# Substitutions in an antibody Fv directed at TusB

The target was protein TusB from Aliivibrio.

Target sequence: MLHILTKVENLQTVRMNELPINKESDRVLLTKDCVYAGINDHKDHSVILSFKQCYILQEDAEARGVLSLINNKIQLVNYSSFVVLTQEHSPTVTW

Starting Fv, numbered sequentially along each chain: VH: QVQLVQSGAEVKKPGASVKVSCKASGYTFTDSIIHWVRQAPGQGLEWMGYILIIIGLIKYHQNFKDRVTMTRDTSISTAYMELSRLRSDDTAVYYCARQYARGPTGHTIDYWGQGTTVTVSS VL: DIVMSQSPSSLSASVGDRVTITCKSSQSVYNIFVQRDLLAWYQQKPGKSPKLLIYWASTLASGVPDRFSGSGSGTDFTLTISSLQPEDFATYYCQQSQGTYTFGQGTKLEIK

Here is the predicted structure of the unmutated complex.
């Protein structure tokens, strides 16, 4: 399953394990304002890194000027790679 | 025209605190990171930390984390740095400096304030 | 912290000379997302704020004369002034921004 994170407030829902999430098989994609959680000093950063693999949308990180601050354990994806990612980790859930 | 205008010179005694302001104009303040960098007389540049303006995310250099507070007020496009428990070796020029998301140098500090001289003496 | 070591600490030169300043980092400053070495060079004249000369190791900042150039990659970087002008006598700093932000100790360039 691919979790597409768009709203920062929903990171607490993932953190509290309030949903059926398997951090070994599930993947997370940071989009919009959730890209800030890719920065080491962000309060929700550790939740993001608890997934086996984390992705960040390049276009959203670039638009916010934080691309150089993103933890290198997170994998960069653009819109083209995003389509491939949704195919490999079906189904998708947007938060 | 991009400007970072800092507050005026300060003379302080050991043990006091100082708060330096940095007012931004000529660009979208919330699209920036504001860095604080100091320079003791005859010495090099020492990075103190930054604040990511839009969300208030702060990174302090380890040498300052116990004494420095960085804040901002987006309503007046102003960043602040407060250094507490001042010592004589805190005598320096304190700079604010911009890293801007939308410029060609979006990953680099590209503009500096004029500096604020802080003198700590008994 | 990534330690930045500049060489030399000071340098005397004449107008028209070719000058090189080196900067070595304790570890790579390459950013995999930006796909650049996050290495900048600054010029500072006495009593003035630093001015950006070069970013991404080799990219010239807007308004900077083309006699300034940067080279290098990974951990070893060089600033070159191809023909020194009177206004180039200043202190030069390298600076890295991979994770944290640290400056070299500076290189003072003086008139001979």
């Amino acid at each position: 399953m691919l979790h597409i994170l768009t709203k920062v407030e929903n990171l607490q829902t993932v953190r509290m394990n309030e949903l059926p999430i398997n951090k070994e098989s599930d993947r997370v994609l940071l989009t919009k304002d959730c890209v800030y959680a890719g920065i080491n000093d962000h309060k929700d950063h550790s939740v993001i890194l608890s997934f086996k693999q984390c992705y960040i949308l390049q276009e959203d990180a670039e638009a916010r000027g934080v691309l150089s601050l993103i933890n290198n354990k997170i994998q960069l994806v653009n819109y083209s790679s995003f389509v491939v990612l949704t195919q490999e980790h079906s189904p998708t859930v947007t938060w | 025209q991009v400007q970072l205008v800092q507050s005026g010179a300060e003379v302080k005694k050991p043990g006091a605190s100082v708060k330096v302001s940095c007012k931004a104009s000529g660009y979208t303040f919330t699209d920036s990171i504001i860095h604080w960098v100091r320079q003791a007389p005859g010495q090099g540049l020492e990075w103190m930390g930054y604040i990511l303006i839009i969300i208030g995310l702060i990174k302090y250099h380890q040498n300052f984390k116990d004494r420095v507070t960085m804040t901002r007020d987006t309503s007046i496009s102003t960043a602040y740095m407060e250094l507490s428990r001042l010592r004589s070796d805190d005598t320096a020029v304190y700079y604010c400096a911009r890293q801007y998301a939308r410029g060609p140098t979006g990953h680099t500090i590209d503009y500096w304030g004029q500096g604020t001289t802080v003198t700590v003496s008994s | 912290d990534i330690v930045m070591s500049q060489s030399p600490s000071s340098l005397s030169a004449s107008v028209g000379d070719r000058v090189t300043i080196t900067c070595k980092s304790s570890q790579s400053v390459y950013n995999i997302f930006v796909q650049r070495d996050l290495l900048a060079w600054y010029q500072q004249k006495p009593g003035k704020s630093p001015k950006l000369l070069i970013y991404w190791a080799s990219t010239l900042a807007s308004g900077v004369p083309d006699r300034f150039s940067g080279s290098g990659s990974g951990t070893d970087f060089t600033l070159t002034i191809s023909s020194l002008q009177p206004e180039d006598f200043a202190t030069y700093y390298c600076q890295q921004s991979q994770g944290t932000y640290t400056f070299g100790q500076g290189t003072k360039l003086e008139i001979k």

All structures and effects on binding described here were computed predictions rather than measurements.

## 1. Heavy-chain Lys59→Arg

Predicted binding favored the parent, initially the starting Fv, over Lys59→Arg. In CDR-H2, both lysine and arginine lay against target Asp41 and formed a salt bridge with it. Keeping the positive charge was therefore not enough, although the contacts did not reveal why the bulkier guanidinium group did worse.

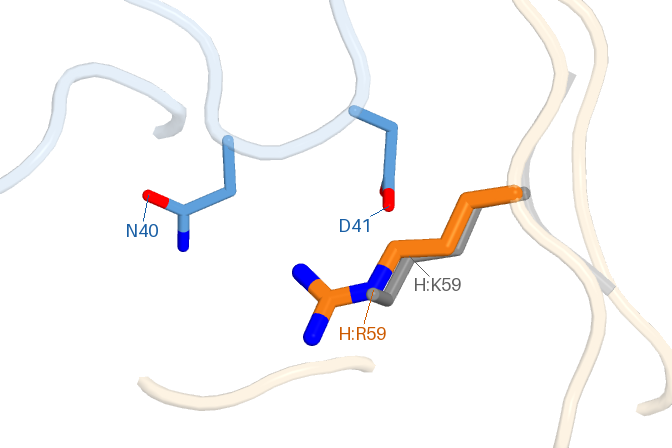
Heavy-chain Lys59→Arg, with the old side chain in gray, the new one in orange, and target Asn40 and Asp41 in blue. Throughout, dashed lines are the polar contacts of just the one model drawn; the discussion ignores those that don't recur across predictions.

## 2. Light-chain Phe33→Trp

The Phe33→Trp variant was classed as neutral for predicted affinity. The CDR-L1 phenylalanine contacted target Leu67, Ile70, Asn71, Asn72 and Leu76. Tryptophan extended to Ile74 and Gln75 and replaced the packing against Asn71 with a hydrogen bond to its backbone. The wider reach brought no net benefit, and phenylalanine was retained.

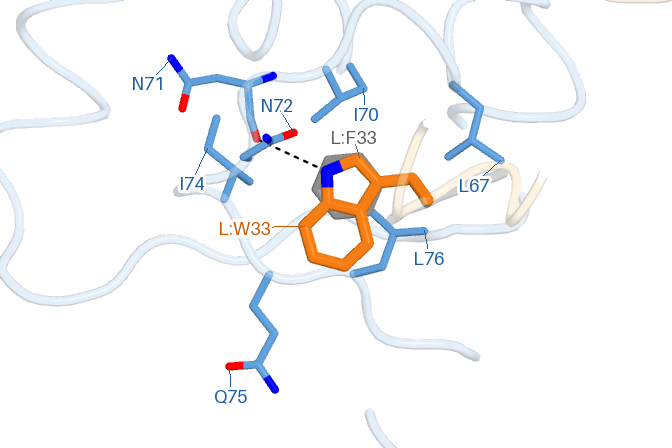
Light-chain Phe33→Trp with target Leu67, Ile70, Asn71, Asn72, Ile74, Gln75 and Leu76.

## 3. Heavy-chain Ile55→Leu

With Ile55→Leu, computed binding went down. Either isomer rested against target Tyr36 from CDR-H2, but heavy-chain Lys59 lost its packing against target Asp41 in the variant. Moving the side-chain branch point may have altered how the rest of the loop met the target.

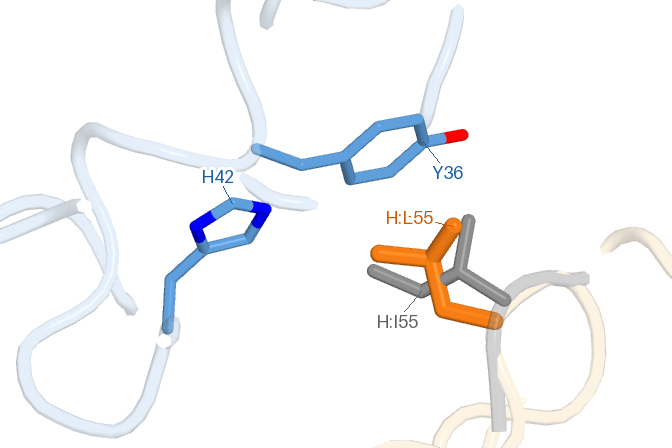
Heavy-chain Ile55→Leu with target Tyr36 and His42.

## 4. Heavy-chain Gln99→Tyr

Introduced into the parent, Gln99→Tyr produced a loss in modelled binding. The CDR-H3 glutamine only grazed target Gly65 and Ser68, whereas tyrosine pressed against Gly65 and hydrogen-bonded to its backbone. These added contacts did not explain the loss; accommodating the ring may have cost more than they returned.

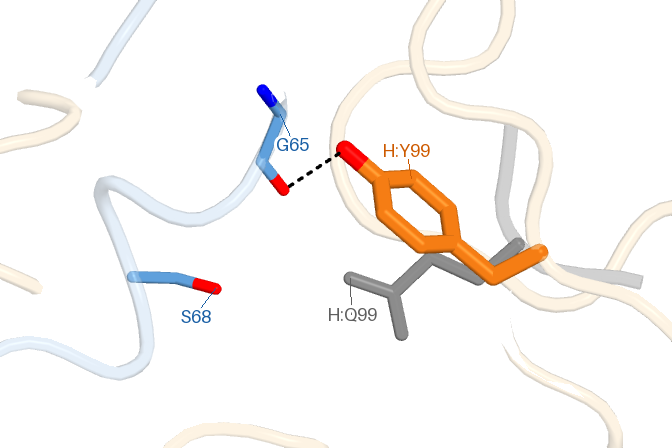
Heavy-chain Gln99→Tyr with target Gly65 and Ser68.

## 5. Heavy-chain Tyr50→Leu

Tyr50→Leu was predicted to weaken binding greatly. Tyrosine made only marginal contact with target Ile39, Asp41 and Leu69, yet the leucine variant could not be placed reliably on the target. The aromatic ring may support the neighboring binding loops in a way that a smaller, branched side chain cannot.

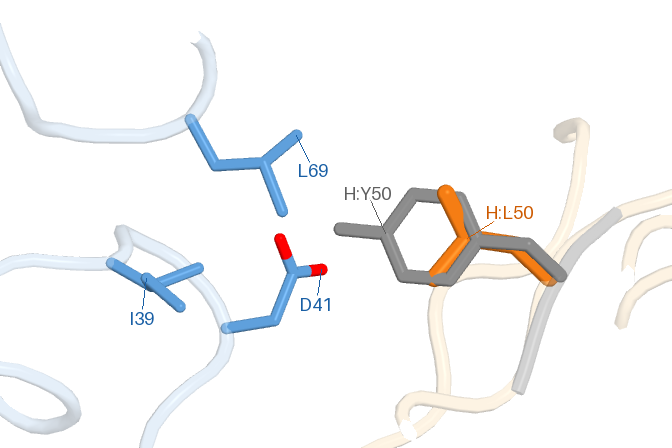
Heavy-chain Tyr50→Leu with target Ile39, Asp41 and Leu69.

## 6. Light-chain Asn31→Met

Asn31→Met tied with the parent in predicted binding. The CDR-L1 asparagine hydrogen-bonded to the backbone of target Ser68, while the nonpolar methionine packed against that residue. Heavy-chain His107 gained packing and a backbone hydrogen bond at target Gly65, but light-chain Ile32 lost contact with target Asn72. These changes may have offset each other, and the parent was kept.

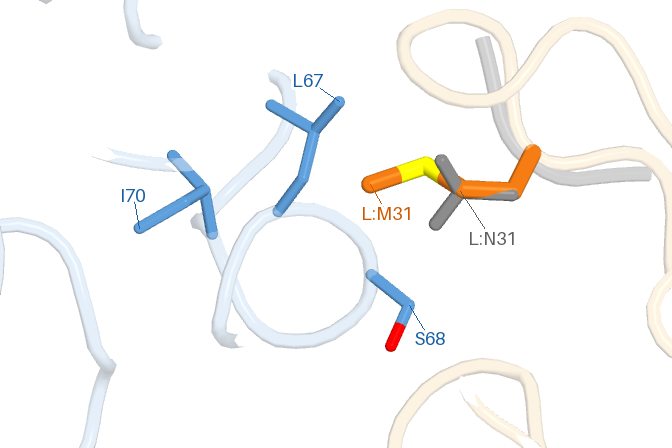
Light-chain Asn31→Met with target Leu67, Ser68 and Ile70.

## 7. Light-chain Leu38→Tyr

The prediction classed Leu38→Tyr as strongly affinity-reducing. This CDR-L1 leucine only brushed target Ser68, and with tyrosine no dependable binding arrangement emerged. There may be too little room for a long, rigid ring here, although the contacts did not establish a cause.

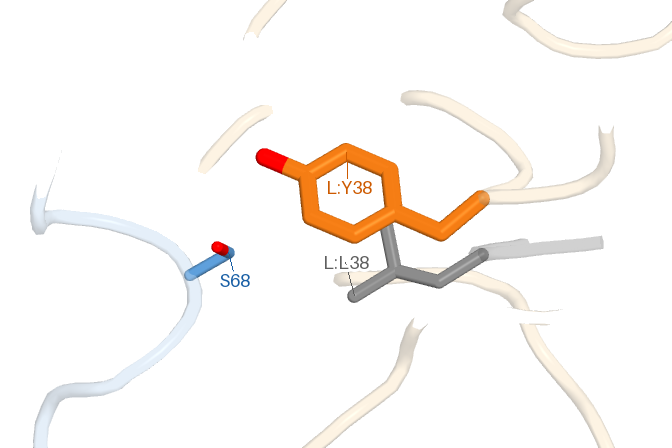
Light-chain Leu38→Tyr with target Ser68.

## 8. Heavy-chain Leu52→Asp

With Leu52→Asp, predicted binding fell sharply. The CDR-H2 leucine sat against target Tyr36 and Val66, whereas the variant's position on the target was uncertain. Burying a carboxylate against these largely nonpolar side chains would probably be costly, since it must shed water without gaining an opposite charge.

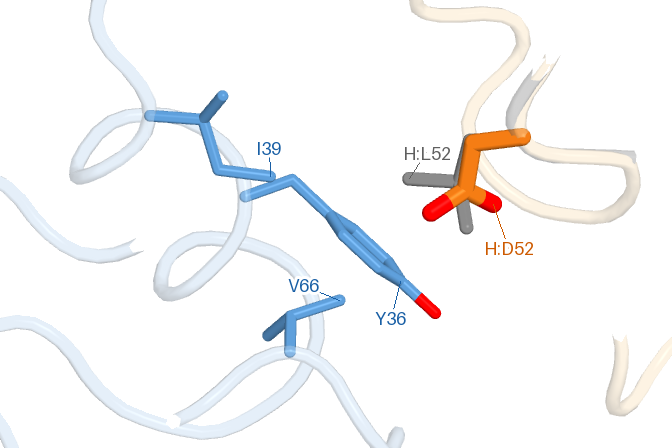
Heavy-chain Leu52→Asp laid onto the parent's pose, with target Tyr36, Ile39 and Val66.

## 9. Heavy-chain Ile33→Leu

Placed in the parent, Ile33→Leu produced no net change in computed binding. Both side chains made only glancing contact with target Leu69 from CDR-H1. This position appeared indifferent to the branching of a similarly sized hydrophobic residue, and isoleucine stayed.

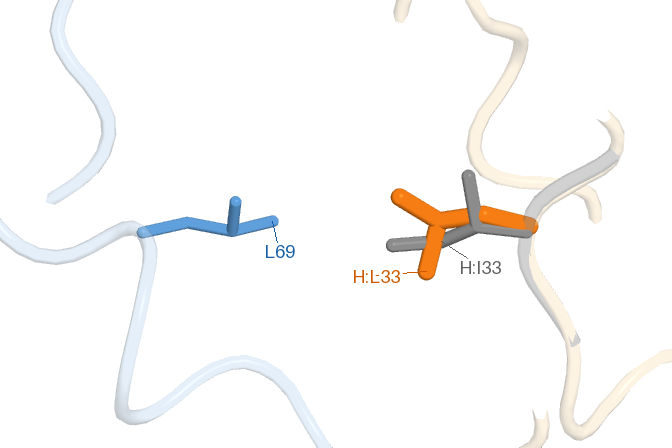
Heavy-chain Ile33→Leu with target Leu69.

## 10. Light-chain Asn31→Gly

Asn31→Gly was predicted to leave binding about as it was. Glycine gave up the hydrogen bond to the target Ser68 backbone and made no persistent contact. Meanwhile, light-chain Leu38 and Tyr101 gained packing against target Ser68 and Leu69, respectively. As with methionine, contacts elsewhere may have compensated for the missing bond. The parent kept asparagine.

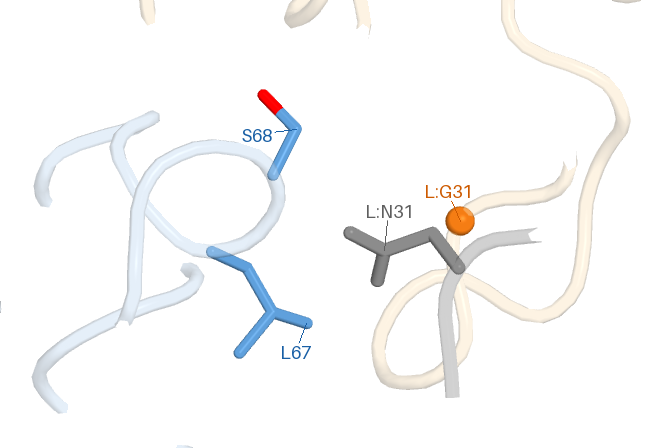
Light-chain Asn31→Gly with target Leu67 and Ser68.

## 11. Heavy-chain Leu57→Met

Leu57→Met and the parent came out level in modelled binding. The CDR-H2 leucine touched target loop residues Ile39, Asp41 and His42, and methionine kept the contacts with Ile39 and His42. A flexible nonpolar chain of similar size appeared to be an adequate replacement, but it was not carried forward.

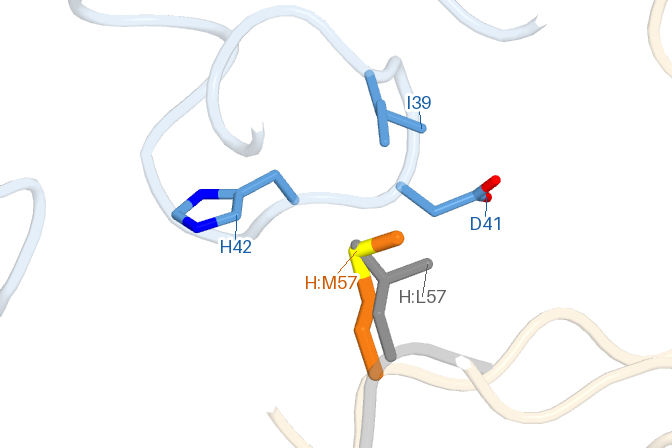
Heavy-chain Leu57→Met with target Ile39, Asp41 and His42.

## 12. Light-chain Gln35→Gly

Gln35→Gly was classed as affinity-enhancing in the prediction, and this variant became the parent. Neither residue made lasting contact with the target, so the contacts did not explain the gain. Glycine permits backbone angles that other residues disfavor and may have eased the shape of CDR-L1 beside its target-facing residues.

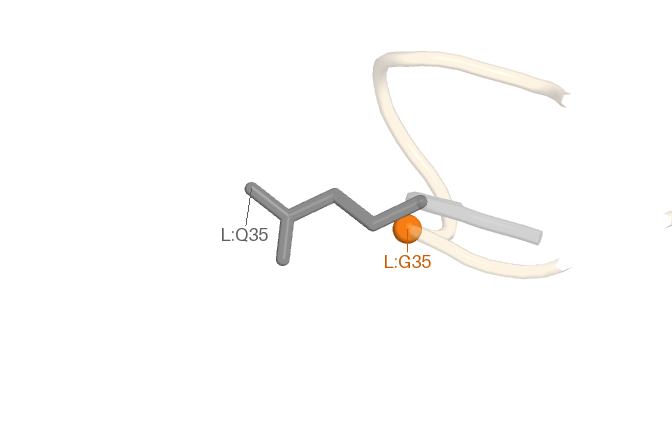
Light-chain Gln35→Gly, with no target residue near enough to be drawn.

## 13. Heavy-chain Ile54→Val

With Ile54→Val, predicted binding held steady. Valine preserved the contact between this CDR-H2 position and target Tyr36, suggesting that the extra carbon of isoleucine contributed little. The parent remained unchanged.

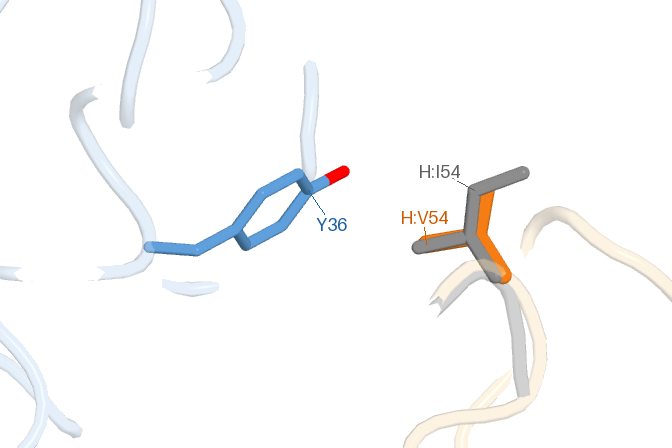
Heavy-chain Ile54→Val with target Tyr36.

## 14. Light-chain Phe33→Val

Introducing Phe33→Val into the parent caused a large loss in computed binding. Phenylalanine had spanned target Leu67, Ile70, Asn71, Asn72 and Leu76, while valine yielded no well-defined complex. Given that tryptophan was tolerated, this patch seemed to require the reach or flat face of a ring, beyond hydrophobicity alone.

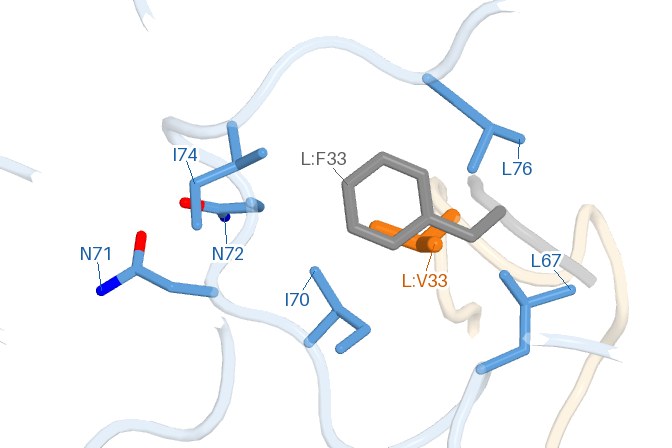
Light-chain Phe33→Val with target Leu67, Ile70, Asn71, Asn72, Ile74 and Leu76.

## 15. Heavy-chain Ala101→Leu

Ala101→Leu was predicted to improve binding and joined light-chain Gly35 in the parent. The CDR-H3 alanine scarcely reached target Glu62, Ala63, Arg64 and Gly65. Leucine settled against Gly65, where the lack of a side chain leaves the backbone accessible.

Heavy-chain Arg102 also gained a hydrogen bond to the target Ala63 backbone, and heavy-chain His107 gained one to target Ser68, while heavy-chain Leu52 lost contact with target Val66. The benefit may thus have come from both direct packing and better seating of CDR-H3.

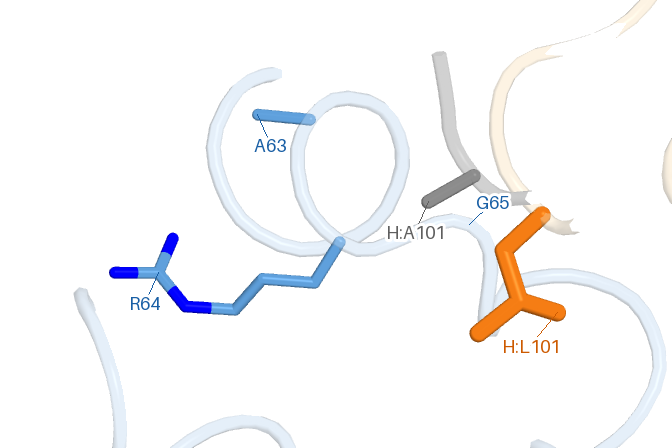
Heavy-chain Ala101→Leu with target Ala63, Arg64 and Gly65.

## 16. Light-chain Phe33→His

Phe33→His had the advantage over the parent in predicted binding and was carried forward. Histidine maintained packing against target Leu67, Ile70, Asn72 and Leu76, lost it at Asn71, and added hydrogen bonds to the backbone of Ile70 and Ile74.

Imidazole probably suited this site by combining a flat ring with nitrogens able to pair with the target's loop backbone. Tryptophan had bonded to the target backbone at Asn71 without a gain, so ring size and bond placement likely mattered.

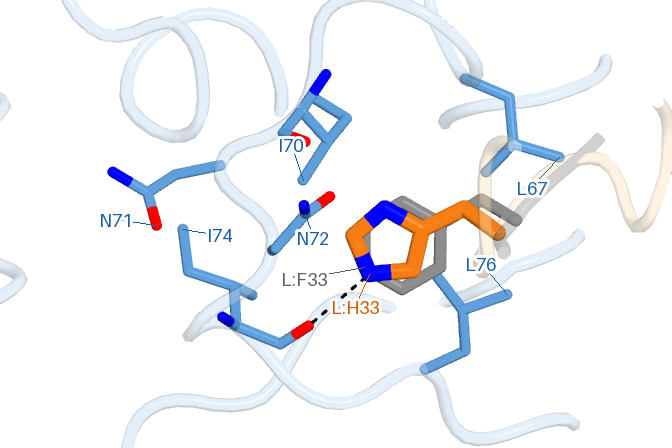
Light-chain Phe33→His with target Leu67, Ile70, Asn71, Asn72, Ile74 and Leu76.

## 17. Heavy-chain Leu52→Arg

Leu52→Arg was computed to be strongly affinity-reducing. Leucine had rested on target Tyr36; arginine instead hydrogen-bonded to the backbone of target Arg64, and the Fv shifted. Heavy-chain Ile54, Leu57 and Leu101 lost their respective contacts with target Tyr36, His42 and Gly65. Together with the aspartate result, this suggested that the site accommodates charge of either sign poorly.

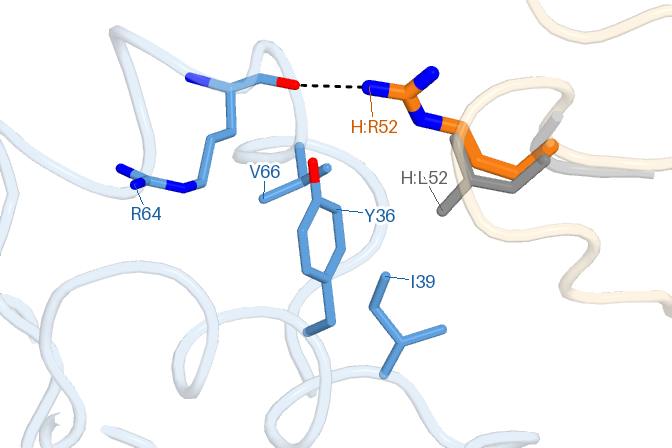
Heavy-chain Leu52→Arg with target Tyr36, Ile39, Arg64 and Val66.

## 18. Light-chain Tyr30→Phe

With Tyr30→Phe, modelled binding stayed essentially the same. Neither ring engaged the target consistently from this CDR-L1 position, so the hydroxyl appeared dispensable. Heavy-chain Leu52 regained contact with target Val66 without a net benefit, and the substitution was not adopted.

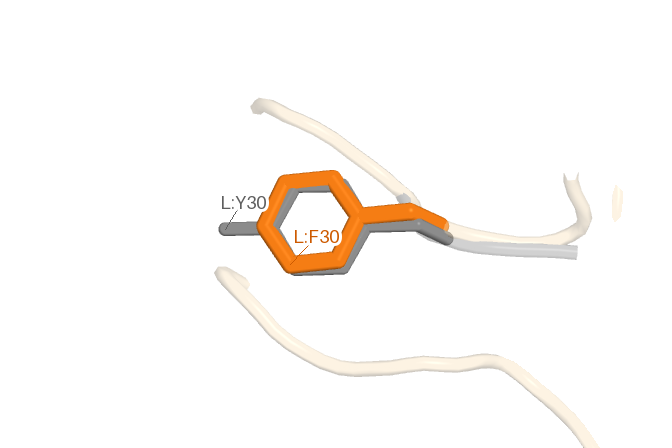
Light-chain Tyr30→Phe, with no target residue close enough to show.

## Final design and target preferences

The best design was variant 16, combining light-chain Phe33→His/Gln35→Gly with heavy-chain Ala101→Leu. Its predicted binding was far better than that of the starting Fv, and its interface was modelled with confidence.

Final sequence: VH: QVQLVQSGAEVKKPGASVKVSCKASGYTFTDSIIHWVRQAPGQGLEWMGYILIIIGLIKYHQNFKDRVTMTRDTSISTAYMELSRLRSDDTAVYYCARQYLRGPTGHTIDYWGQGTTVTVSS VL: DIVMSQSPSSLSASVGDRVTITCKSSQSVYNIHVGRDLLAWYQQKPGKSPKLLIYWASTLASGVPDRFSGSGSGTDFTLTISSLQPEDFATYYCQQSQGTYTFGQGTKLEIK

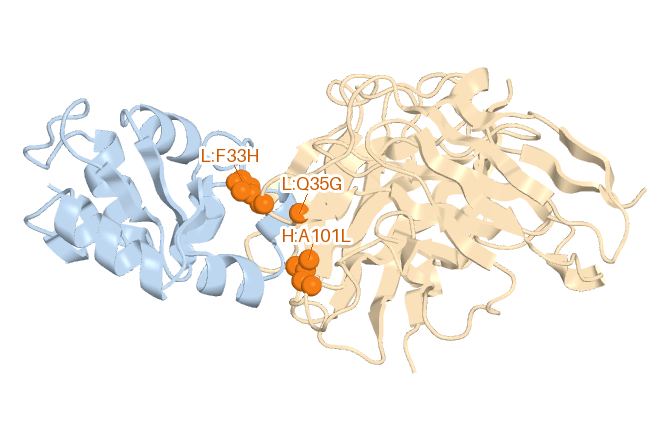
The final complex, with the target in pale blue, the Fv in pale orange and the side chains that differ from the start as orange spheres.

On the light chain, the predictions favored a ring at position 33, preferably histidine, which covered target Leu67, Ile70, Asn72 and Leu76 while bonding to the nearby backbone. Light-chain Asn31, Ile32 and Val34 completed this patch, although Asn31 was replaceable. Glycine was preferred to glutamine at light-chain position 35 despite making no steady contact.

On the heavy chain, they favored nonpolar side chains at positions 52, 54 and 55 against target Tyr36, with isoleucine preferred to leucine at 55. Leucine or methionine served at position 57 against target Ile39 and His42, and lysine at 59 was the better partner for target Asp41. In CDR-H3, the favored arrangement placed Leu101 against target Gly65, with heavy-chain Arg102 bonded to the target Ala63 backbone.

The predictions argued most strongly against charge at heavy-chain position 52, leucine in place of heavy-chain Tyr50, valine at light-chain position 33 and tyrosine at light-chain position 38. Tyrosine at heavy-chain position 99 was also disfavored. Overall, they favored preserving the nonpolar packing and the residues that may support it, since an added hydrogen bond did not by itself ensure better predicted binding.